The target was redox-active disulfide protein 2 from a Heimdallarchaeota archaeon.

Target sequence: MIKEIEVFGPGCAKCKALKKSAEEAVEKLGWTHVKILYNTDMADVIQRGISATPALAVDGKVVLSGRYLPVNKLVALLQESE

Starting nanobody, with both chains numbered sequentially: QVQLQESGGGLVQAGGSLRLSCAASGNIDGLYFMGWYRQAPGKEREFVAAIDSGGTAYYADSVKGRFTISRDNAKNTVYLQMNSLKPEDTAVYYCASFDGGYWGQGTQVTVSS

Structure prediction before any mutation:
């Protein structure tokens, strides 16, 4: 069961779009238990081995980097990670 | 749609200095975070330094105090000043834009003992 989604980025437009897509995807799935974090600490990004932003991790595992996804594609990605 | 062009690599003796440049061109609006990675023969590519659009710099522990990253936003260029160079700094240095995952072709830095 997924408990946490973390979106990484320095606050660029694509980073904000990915965060919004994650919020909407969780809402569409009815996952009220999932916590969405927005990590703008680029030191953490670098330490995690992320070389392309925006990025998204599910329960600590990076599953998307270097782009955002619209809500429907992100729903599909999250269901694959369950 | 971003092109990154490195320059400034070369051969230098241990203890010496080099300054790398990375010029960005193309659709460069919104590039927040740029930096440098390096790859020595037979090793994985490793992070060296990065700088955000506001000028905050981040360094790998192995280069702190010796390397300085800076940027000139008017020229869309990022610089890496490498001082007190060691033979273990020998590698191909790649400029990178974290925004969208763009990479340069690399510039060789060779530090002889």
């Amino acid at each position: 069961m997924i408990k946490e989604i973390e979106v990484f980025g320095p606050g660029c437009a694509k980073c904000k779009a990915l965060k919004k897509s994650a919020e909407e995807a969780v809402e569409k799935l009815g996952w009220t238990h999932v916590k969405i974090l927005y990590n703008t600490d680029m030191a953490d990004v670098i330490q995690r081995g992320i070389s392309a932003t925006p990025a998204l991790a599910v329960d600590g595992k990076v599953v998307l980097s270097g782009r955002y996804l619209p809500v429907n594609k992100l729903v599909a990605l999250l269901q694959e990670s369950e | 749609q971003v092109q990154l062009q490195e320059s400034g690599g070369g051969l230098v003796q241990a203890g010496g200095s080099l300054r790398l440049s990375c010029a960005a061109s193309g659709n460069i609006d919104g590039l927040y975070f740029m930096g440098w990675y390096r790859q020595a023969p037979g090793k994985e590519r490793e992070f060296v330094a990065a700088i955000d659009s506001g000028g905050t710099a981040y360094y790998a522990d192995s280069v702190k105090g010796r390397f300085t990253i800076s940027r000139d936003n008017a020229k869309n260029t990022v610089y890496l000043q490498m001082n007190s160079l060691k033979p273990e700094d020998t590698a191909v240095y790649y400029c990178a834009s974290f925004d969208g995952g763009y990479w340069g072709q690399g510039t060789q830095v060779t530090v002889s003992s």

However plausible they look, the structures and binding effects here were all computed, not measured.

## Variant 1

The predicted effect of S53I+G101Y was reduced target engagement relative to the starting design, our first baseline. The binder's Ser53, in CDR2, had made no steady contact, and its Gly101, in CDR3, had only grazed target Ala52. The bulkier pair could not be placed reliably on the target, so the contacts left the loss unexplained.

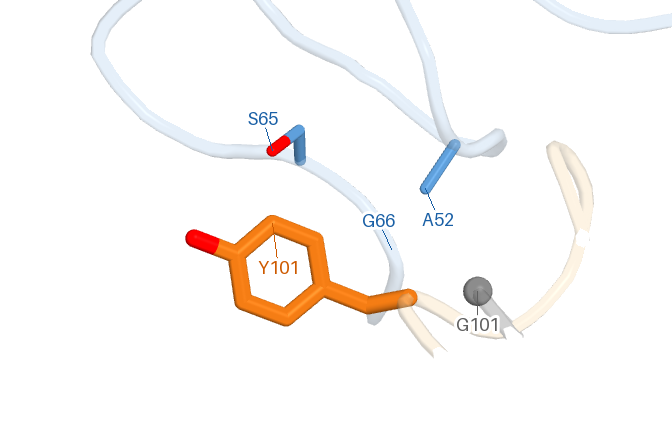
G101Y is shown with target Ala52, Ser65 and Gly66, with old side chains gray, new ones orange and target residues blue in all close-ups. Dashes in these pictures mark polar contacts in a single prediction; a bond that most other predictions lack is treated as absent in the text.

## Variant 2

With S97I+G100P, the model suggested, the binder might well bind less avidly. In CDR3, Ser97 had brushed target Ser51, while Gly100 had shared a backbone hydrogen bond with target Thr53. No trustworthy pose emerged. Proline restricts the backbone and lacks an amide hydrogen, so it may have disturbed that pairing, though neither mutation was tested alone.

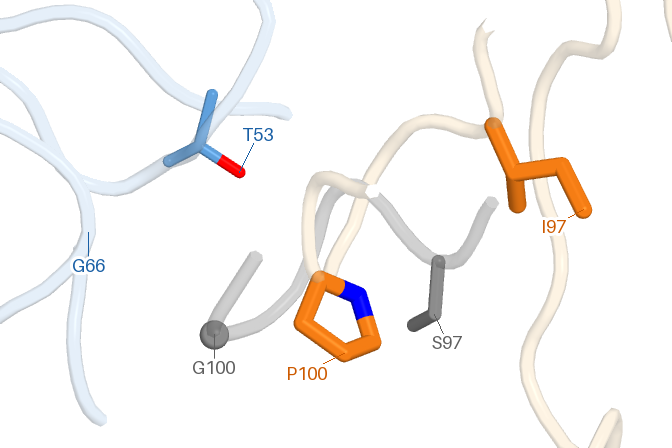
S97I+G100P appears with target Thr53 and Gly66.

## Variant 3

Set against the baseline, F98M+D99L was predicted to be worse. The binder's Phe98 had rested against target Ile46 and Ser51 and paired with the backbone of Thr53, while its Asp99 had skimmed target Pro10 and Thr53. The new binding position was uncertain. Losing the aromatic ring was one possible cause.

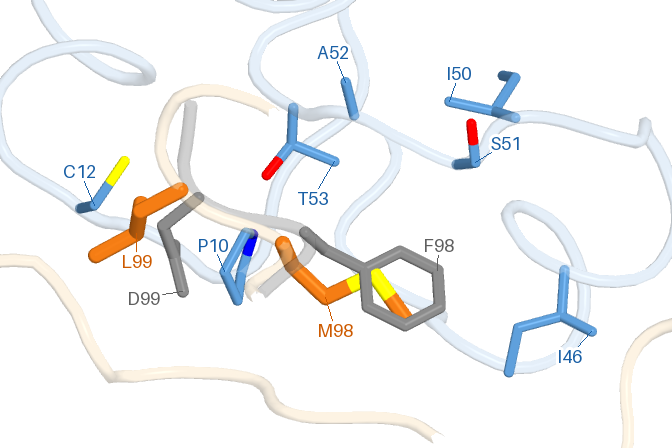
F98M+D99L is laid onto the earlier pose, beside target Pro10, Ile46, Ser51 and Thr53.

## Variant 4

Y32F+G100A lowered predicted engagement. Tyr32, in CDR1, had lain against target Pro10 and Cys12, and now lost its hydroxyl. The binder's Gly100, backbone partner of target Thr53, gained a methyl group. Small as these changes were, the model found no convincing complex, and neither could be singled out.

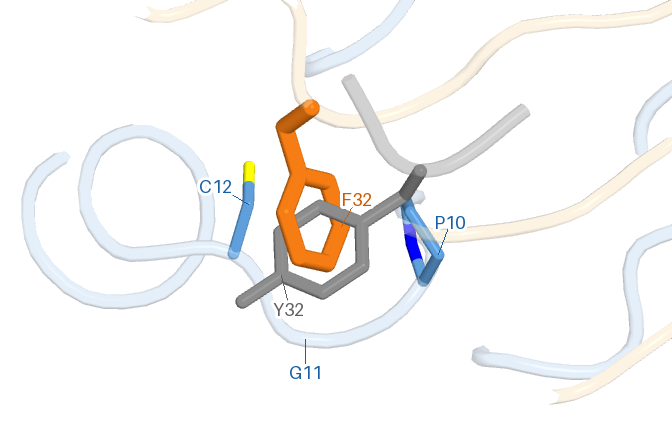
Y32F is shown with target Pro10, Gly11 and Cys12.

## Variant 5

With F98L alone, the binder was expected to bind less avidly. Its Phe98 had covered target Ile46 and Ser51, whereas the leucine version had no dependable pose. Leucine is also hydrophobic, so this single mutation suggested that the site needed the size or flat shape of the ring.

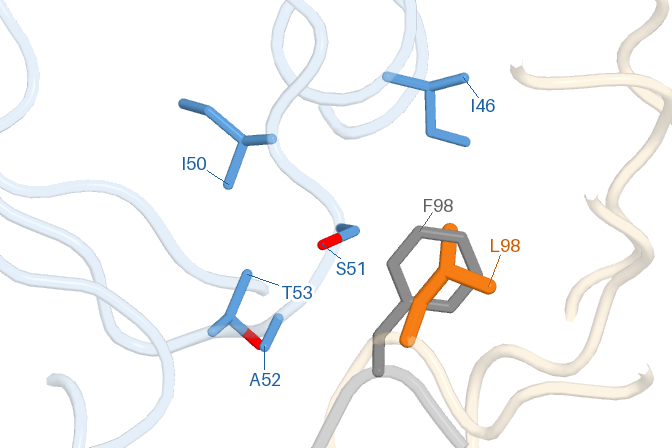
F98L appears with target Ile46, Ile50, Ser51 and Thr53.

## Variant 6

Compared with the baseline, D99V was predicted to be far better. In CDR3, Asp99 had hardly reached target Pro10 and Thr53, but valine packed against Pro10 and Cys12. A carboxylate is costly to strip of water, so a compact hydrophobic side chain probably suited this nonpolar loop patch much better. This variant became the baseline.

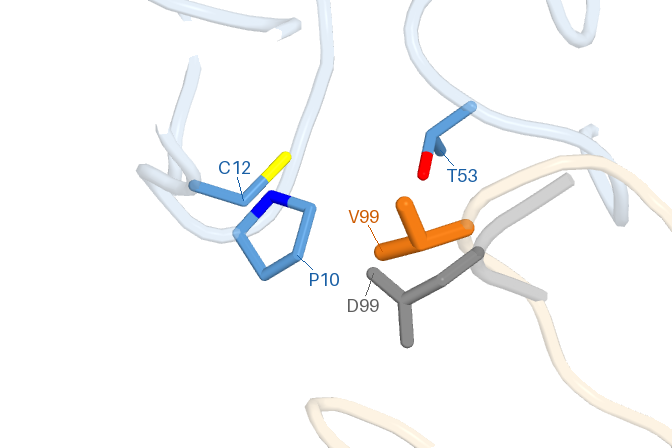
D99V is shown with target Pro10, Cys12 and Thr53.

## Variant 7

The computed effect of G30D+Y32S was improved engagement. In CDR1, Gly30 had lacked a steady partner, whereas Asp30 formed a salt bridge with target Lys14. The binder's Ser32 only grazed target Pro10, giving up tyrosine's packing on Pro10 and Cys12. The new charge pair may have outweighed that loss, but it was not tested separately. Both mutations were carried forward.

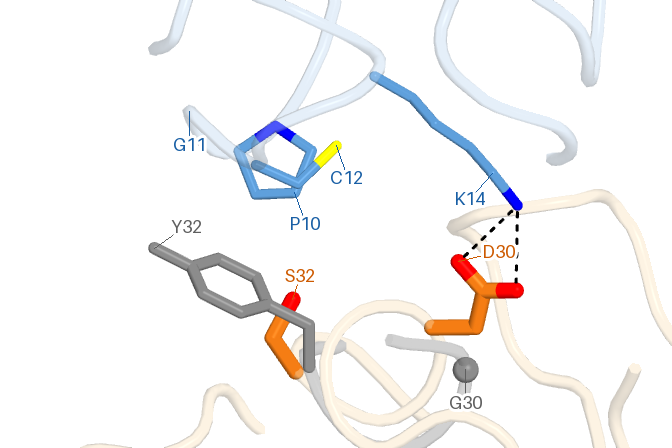
G30D+Y32S appears with target Pro10, Cys12 and Lys14.

## Variant 8

With F33L+Y58A, the prediction pointed to a looser hold. In CDR1, Phe33 had touched target Pro10, Met42 and Ile46, and leucine kept only the first two. In CDR2, Tyr58 had touched target Met42, Ala43 and Ile46, and alanine kept only Met42. The smaller side chains presumably left too much of this target helix uncovered, and the baseline stood.

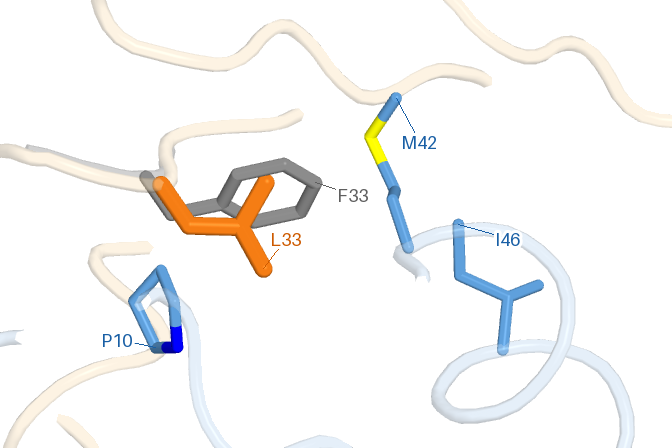
F33L is shown with target Pro10, Met42 and Ile46.

## Variant 9

Against the baseline, S32I+D52Y came out better in the prediction. The binder's Ile32 restored the packing on target Pro10 and Cys12 that serine had lacked. In CDR2, Asp52 had made no lasting contact, whereas Tyr52 lay against target Pro10 and Met42. Elsewhere, binder Phe98 gained target Met42, and binder Tyr58 lost target Ile46. Together, the mutations probably buried more nonpolar surface, and both joined the baseline.

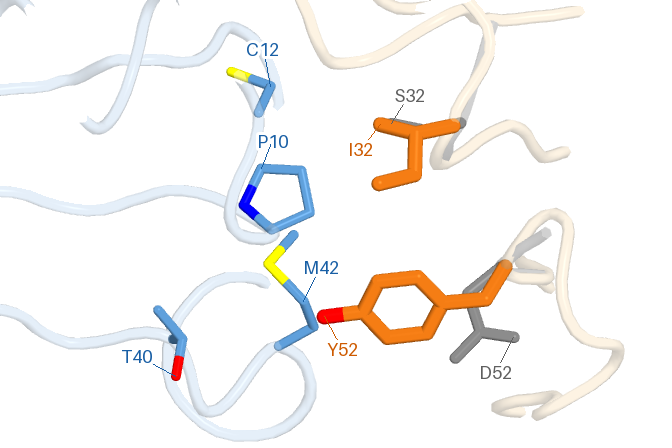
S32I+D52Y appears with target Pro10, Cys12, Thr40 and Met42.

## Variant 10

Y58W+G100Y sharply reduced modelled engagement. The binder's Tyr100 kept glycine's backbone bond to target Thr53 and added packing on Lys14, Pro54, Gly66 and Arg67. However, binder Trp58 held only target Ala43, losing Met42, and binder Phe98 lost that methionine too. New contacts were thus no guarantee of improvement, perhaps because those given up mattered more.

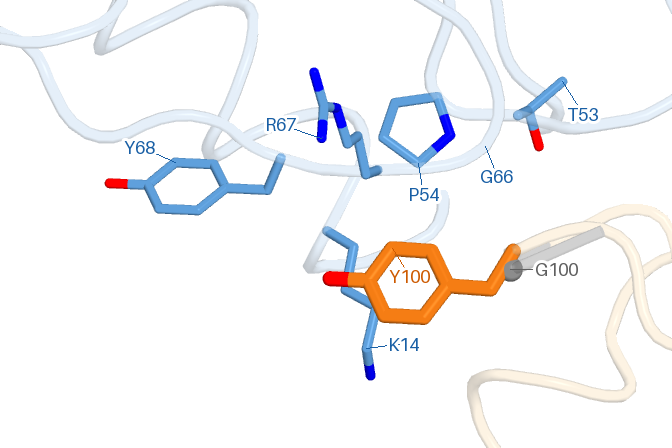
G100Y is shown with target Lys14, Thr53, Pro54, Gly66 and Arg67.

## Variant 11

With I32F+V99R, the model suggested, the binder might well bind far less avidly. Its Ile32 and Val99 had shared the target's Pro10 and Cys12 patch, and their replacements yielded no reliable pose. A long, charged arginine may have been a poor match there, or the larger phenylalanine may have crowded it.

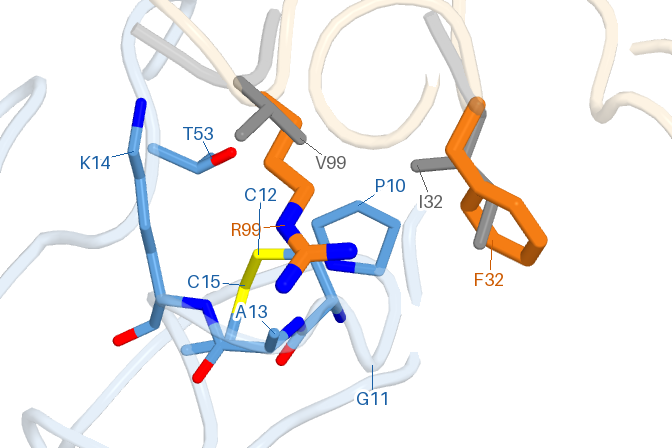
I32F+V99R is laid onto the earlier pose, beside target Pro10, Cys12, Lys14 and Thr53.

## Variant 12

Next to the baseline, F33Y+G100A was predicted to be far worse. The binder's Phe33 had sat against target Pro10, Met42 and Ile46, and its Gly100 had bonded to the backbone of target Thr53. The variant could not be positioned with confidence. A hydroxyl in nonpolar surroundings was one suspect, and G100A, also present in variant 4, was the other.

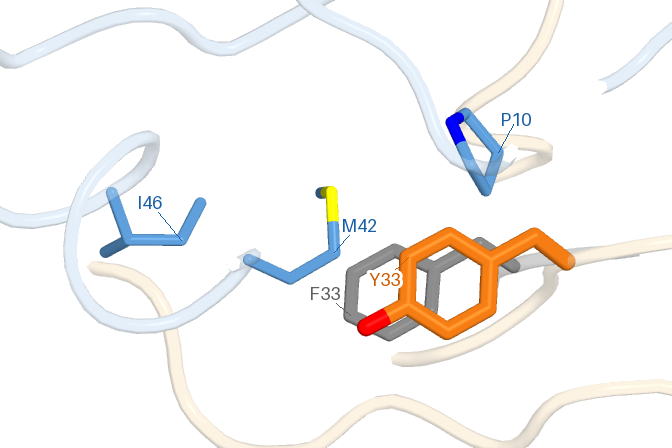
F33Y appears with target Pro10, Met42 and Ile46.

## Variant 13

The predicted effect of D30S+V99D was a large drop in engagement. The binder's Ser30 lost the salt bridge to target Lys14 and found no other steady contact. Its Asp99 merely skimmed target Pro10, Cys12 and Thr53, giving up valine's packing. Aspartate therefore seemed useful beside the lysine but unwelcome on the nonpolar patch.

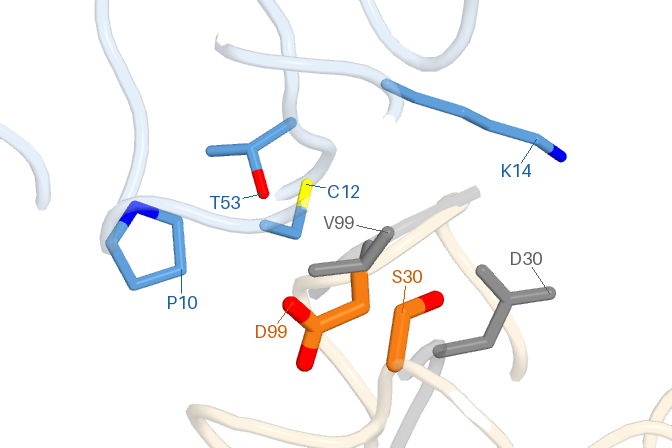
D30S+V99D is shown with target Pro10, Cys12, Lys14 and Thr53.

## Variant 14

With D29M+Y58F, weaker binding was expected. In CDR1, Asp29 had nestled against target Cys12 and Ala13 and hydrogen-bonded to the Ala13 backbone, whereas methionine made no stable contact. The binder's Phe58 kept target Ala43 but lost Met42. Aspartate is well suited to accepting a hydrogen bond from an exposed helix amide, although either mutation could have caused the decline.

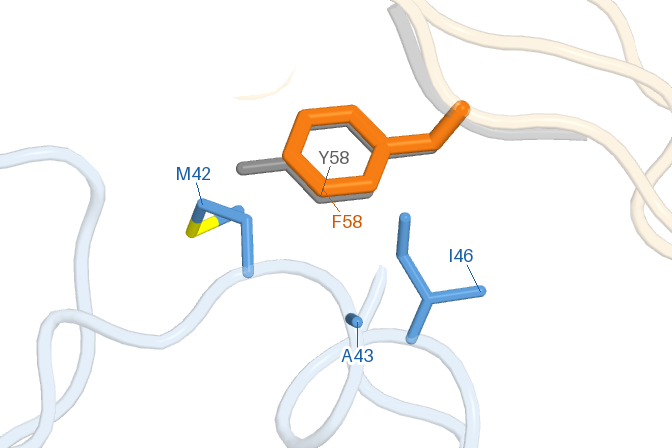
Y58F appears with target Met42, Ala43 and Ile46.

## Variant 15

Relative to the baseline, Y58F+F98H was computed to be far worse. The binder's His98 preserved the hydrogen bonds to target Thr53 and the packing on Ile46 and Ser51, and its Phe58 still touched target Ala43. Both, however, lost target Met42. The smaller, more polar histidine may have served this hydrophobic surface poorly, though its share was not isolated.

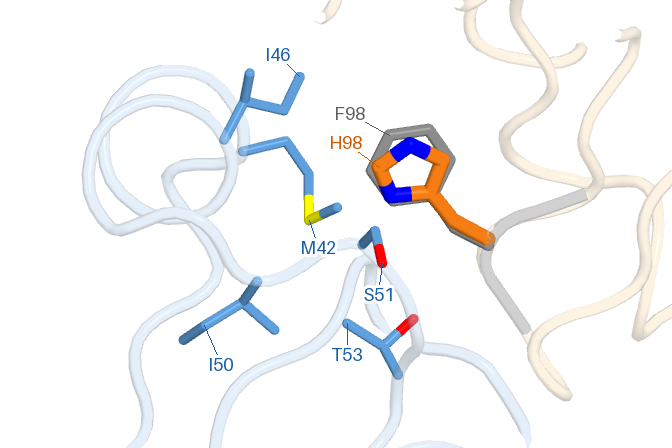
F98H is shown with target Met42, Ile46, Ser51 and Thr53.

## Variant 16

F33V+F98L greatly reduced predicted engagement. The binder's Val33 kept target Pro10 and Met42 but no longer reached Ile46. Its Leu98 kept target Met42, Ile46 and the bonds to Thr53, but lost Ser51. As in variants 5 and 8, smaller aliphatic side chains seemed unable to stand in for these rings.

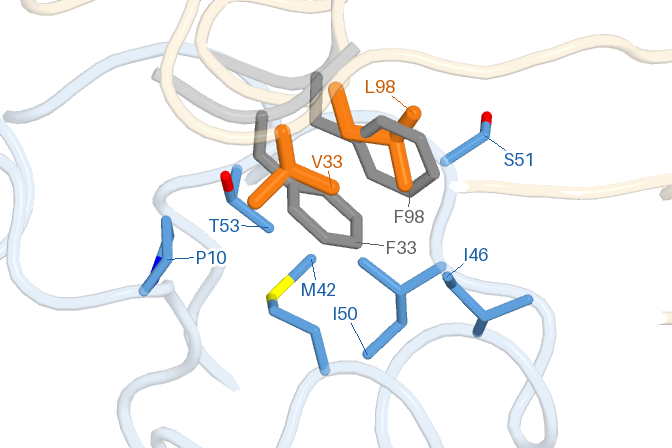
F33V+F98L appears with target Pro10, Met42, Ile46, Ser51 and Thr53.

## The overall best design

Variant 9 was the best, and was predicted to bind far better than the start, from which it differed by G30D+Y32I+D52Y+D99V.

Final sequence: QVQLQESGGGLVQAGGSLRLSCAASGNIDDLIFMGWYRQAPGKEREFVAAIYSGGTAYYADSVKGRFTISRDNAKNTVYLQMNSLKPEDTAVYYCASFVGGYWGQGTQVTVSS

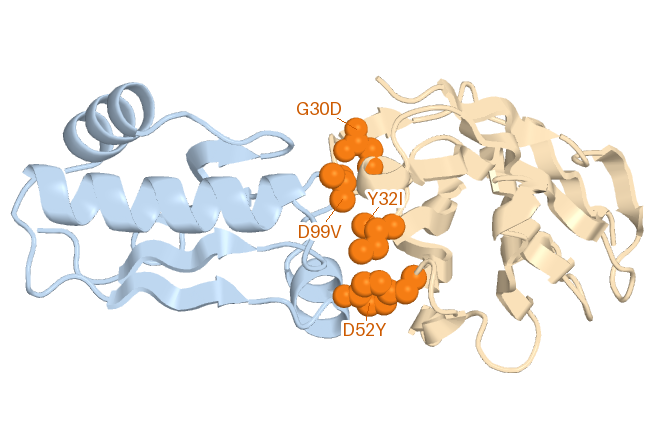
The whole final complex shows the target in pale blue and the binder in pale orange, with side chains changed from the start as orange spheres.

So what did this target want? The predictions favored hydrophobic cover for its Pro10 and Cys12, supplied by the binder's compact, branched Ile32 and Val99. Only the valine's benefit was shown by a single mutation. Over the target helix bearing Met42, Ala43 and Ile46, they favored the binder's aromatic Phe33, Tyr52, Tyr58 and Phe98. From the framework, Phe47 also met target Ile46, while Tyr37 and Trp103 met target Ser51, though none of these three was varied.

Around that core, the favored design had polar anchors: binder Asp29 on the backbone of target Ala13, binder Asp30 opposite target Lys14, and the backbones of binder Phe98 and Gly100 paired with target Thr53.

In the binder, the predictions argued most directly against aspartate at position 99 and leucine at 98. Paired mutations also cautioned against arginine at 99, other substitutes for Phe98, replacing Phe33, Tyr58 or Gly100, and removing either CDR1 aspartate.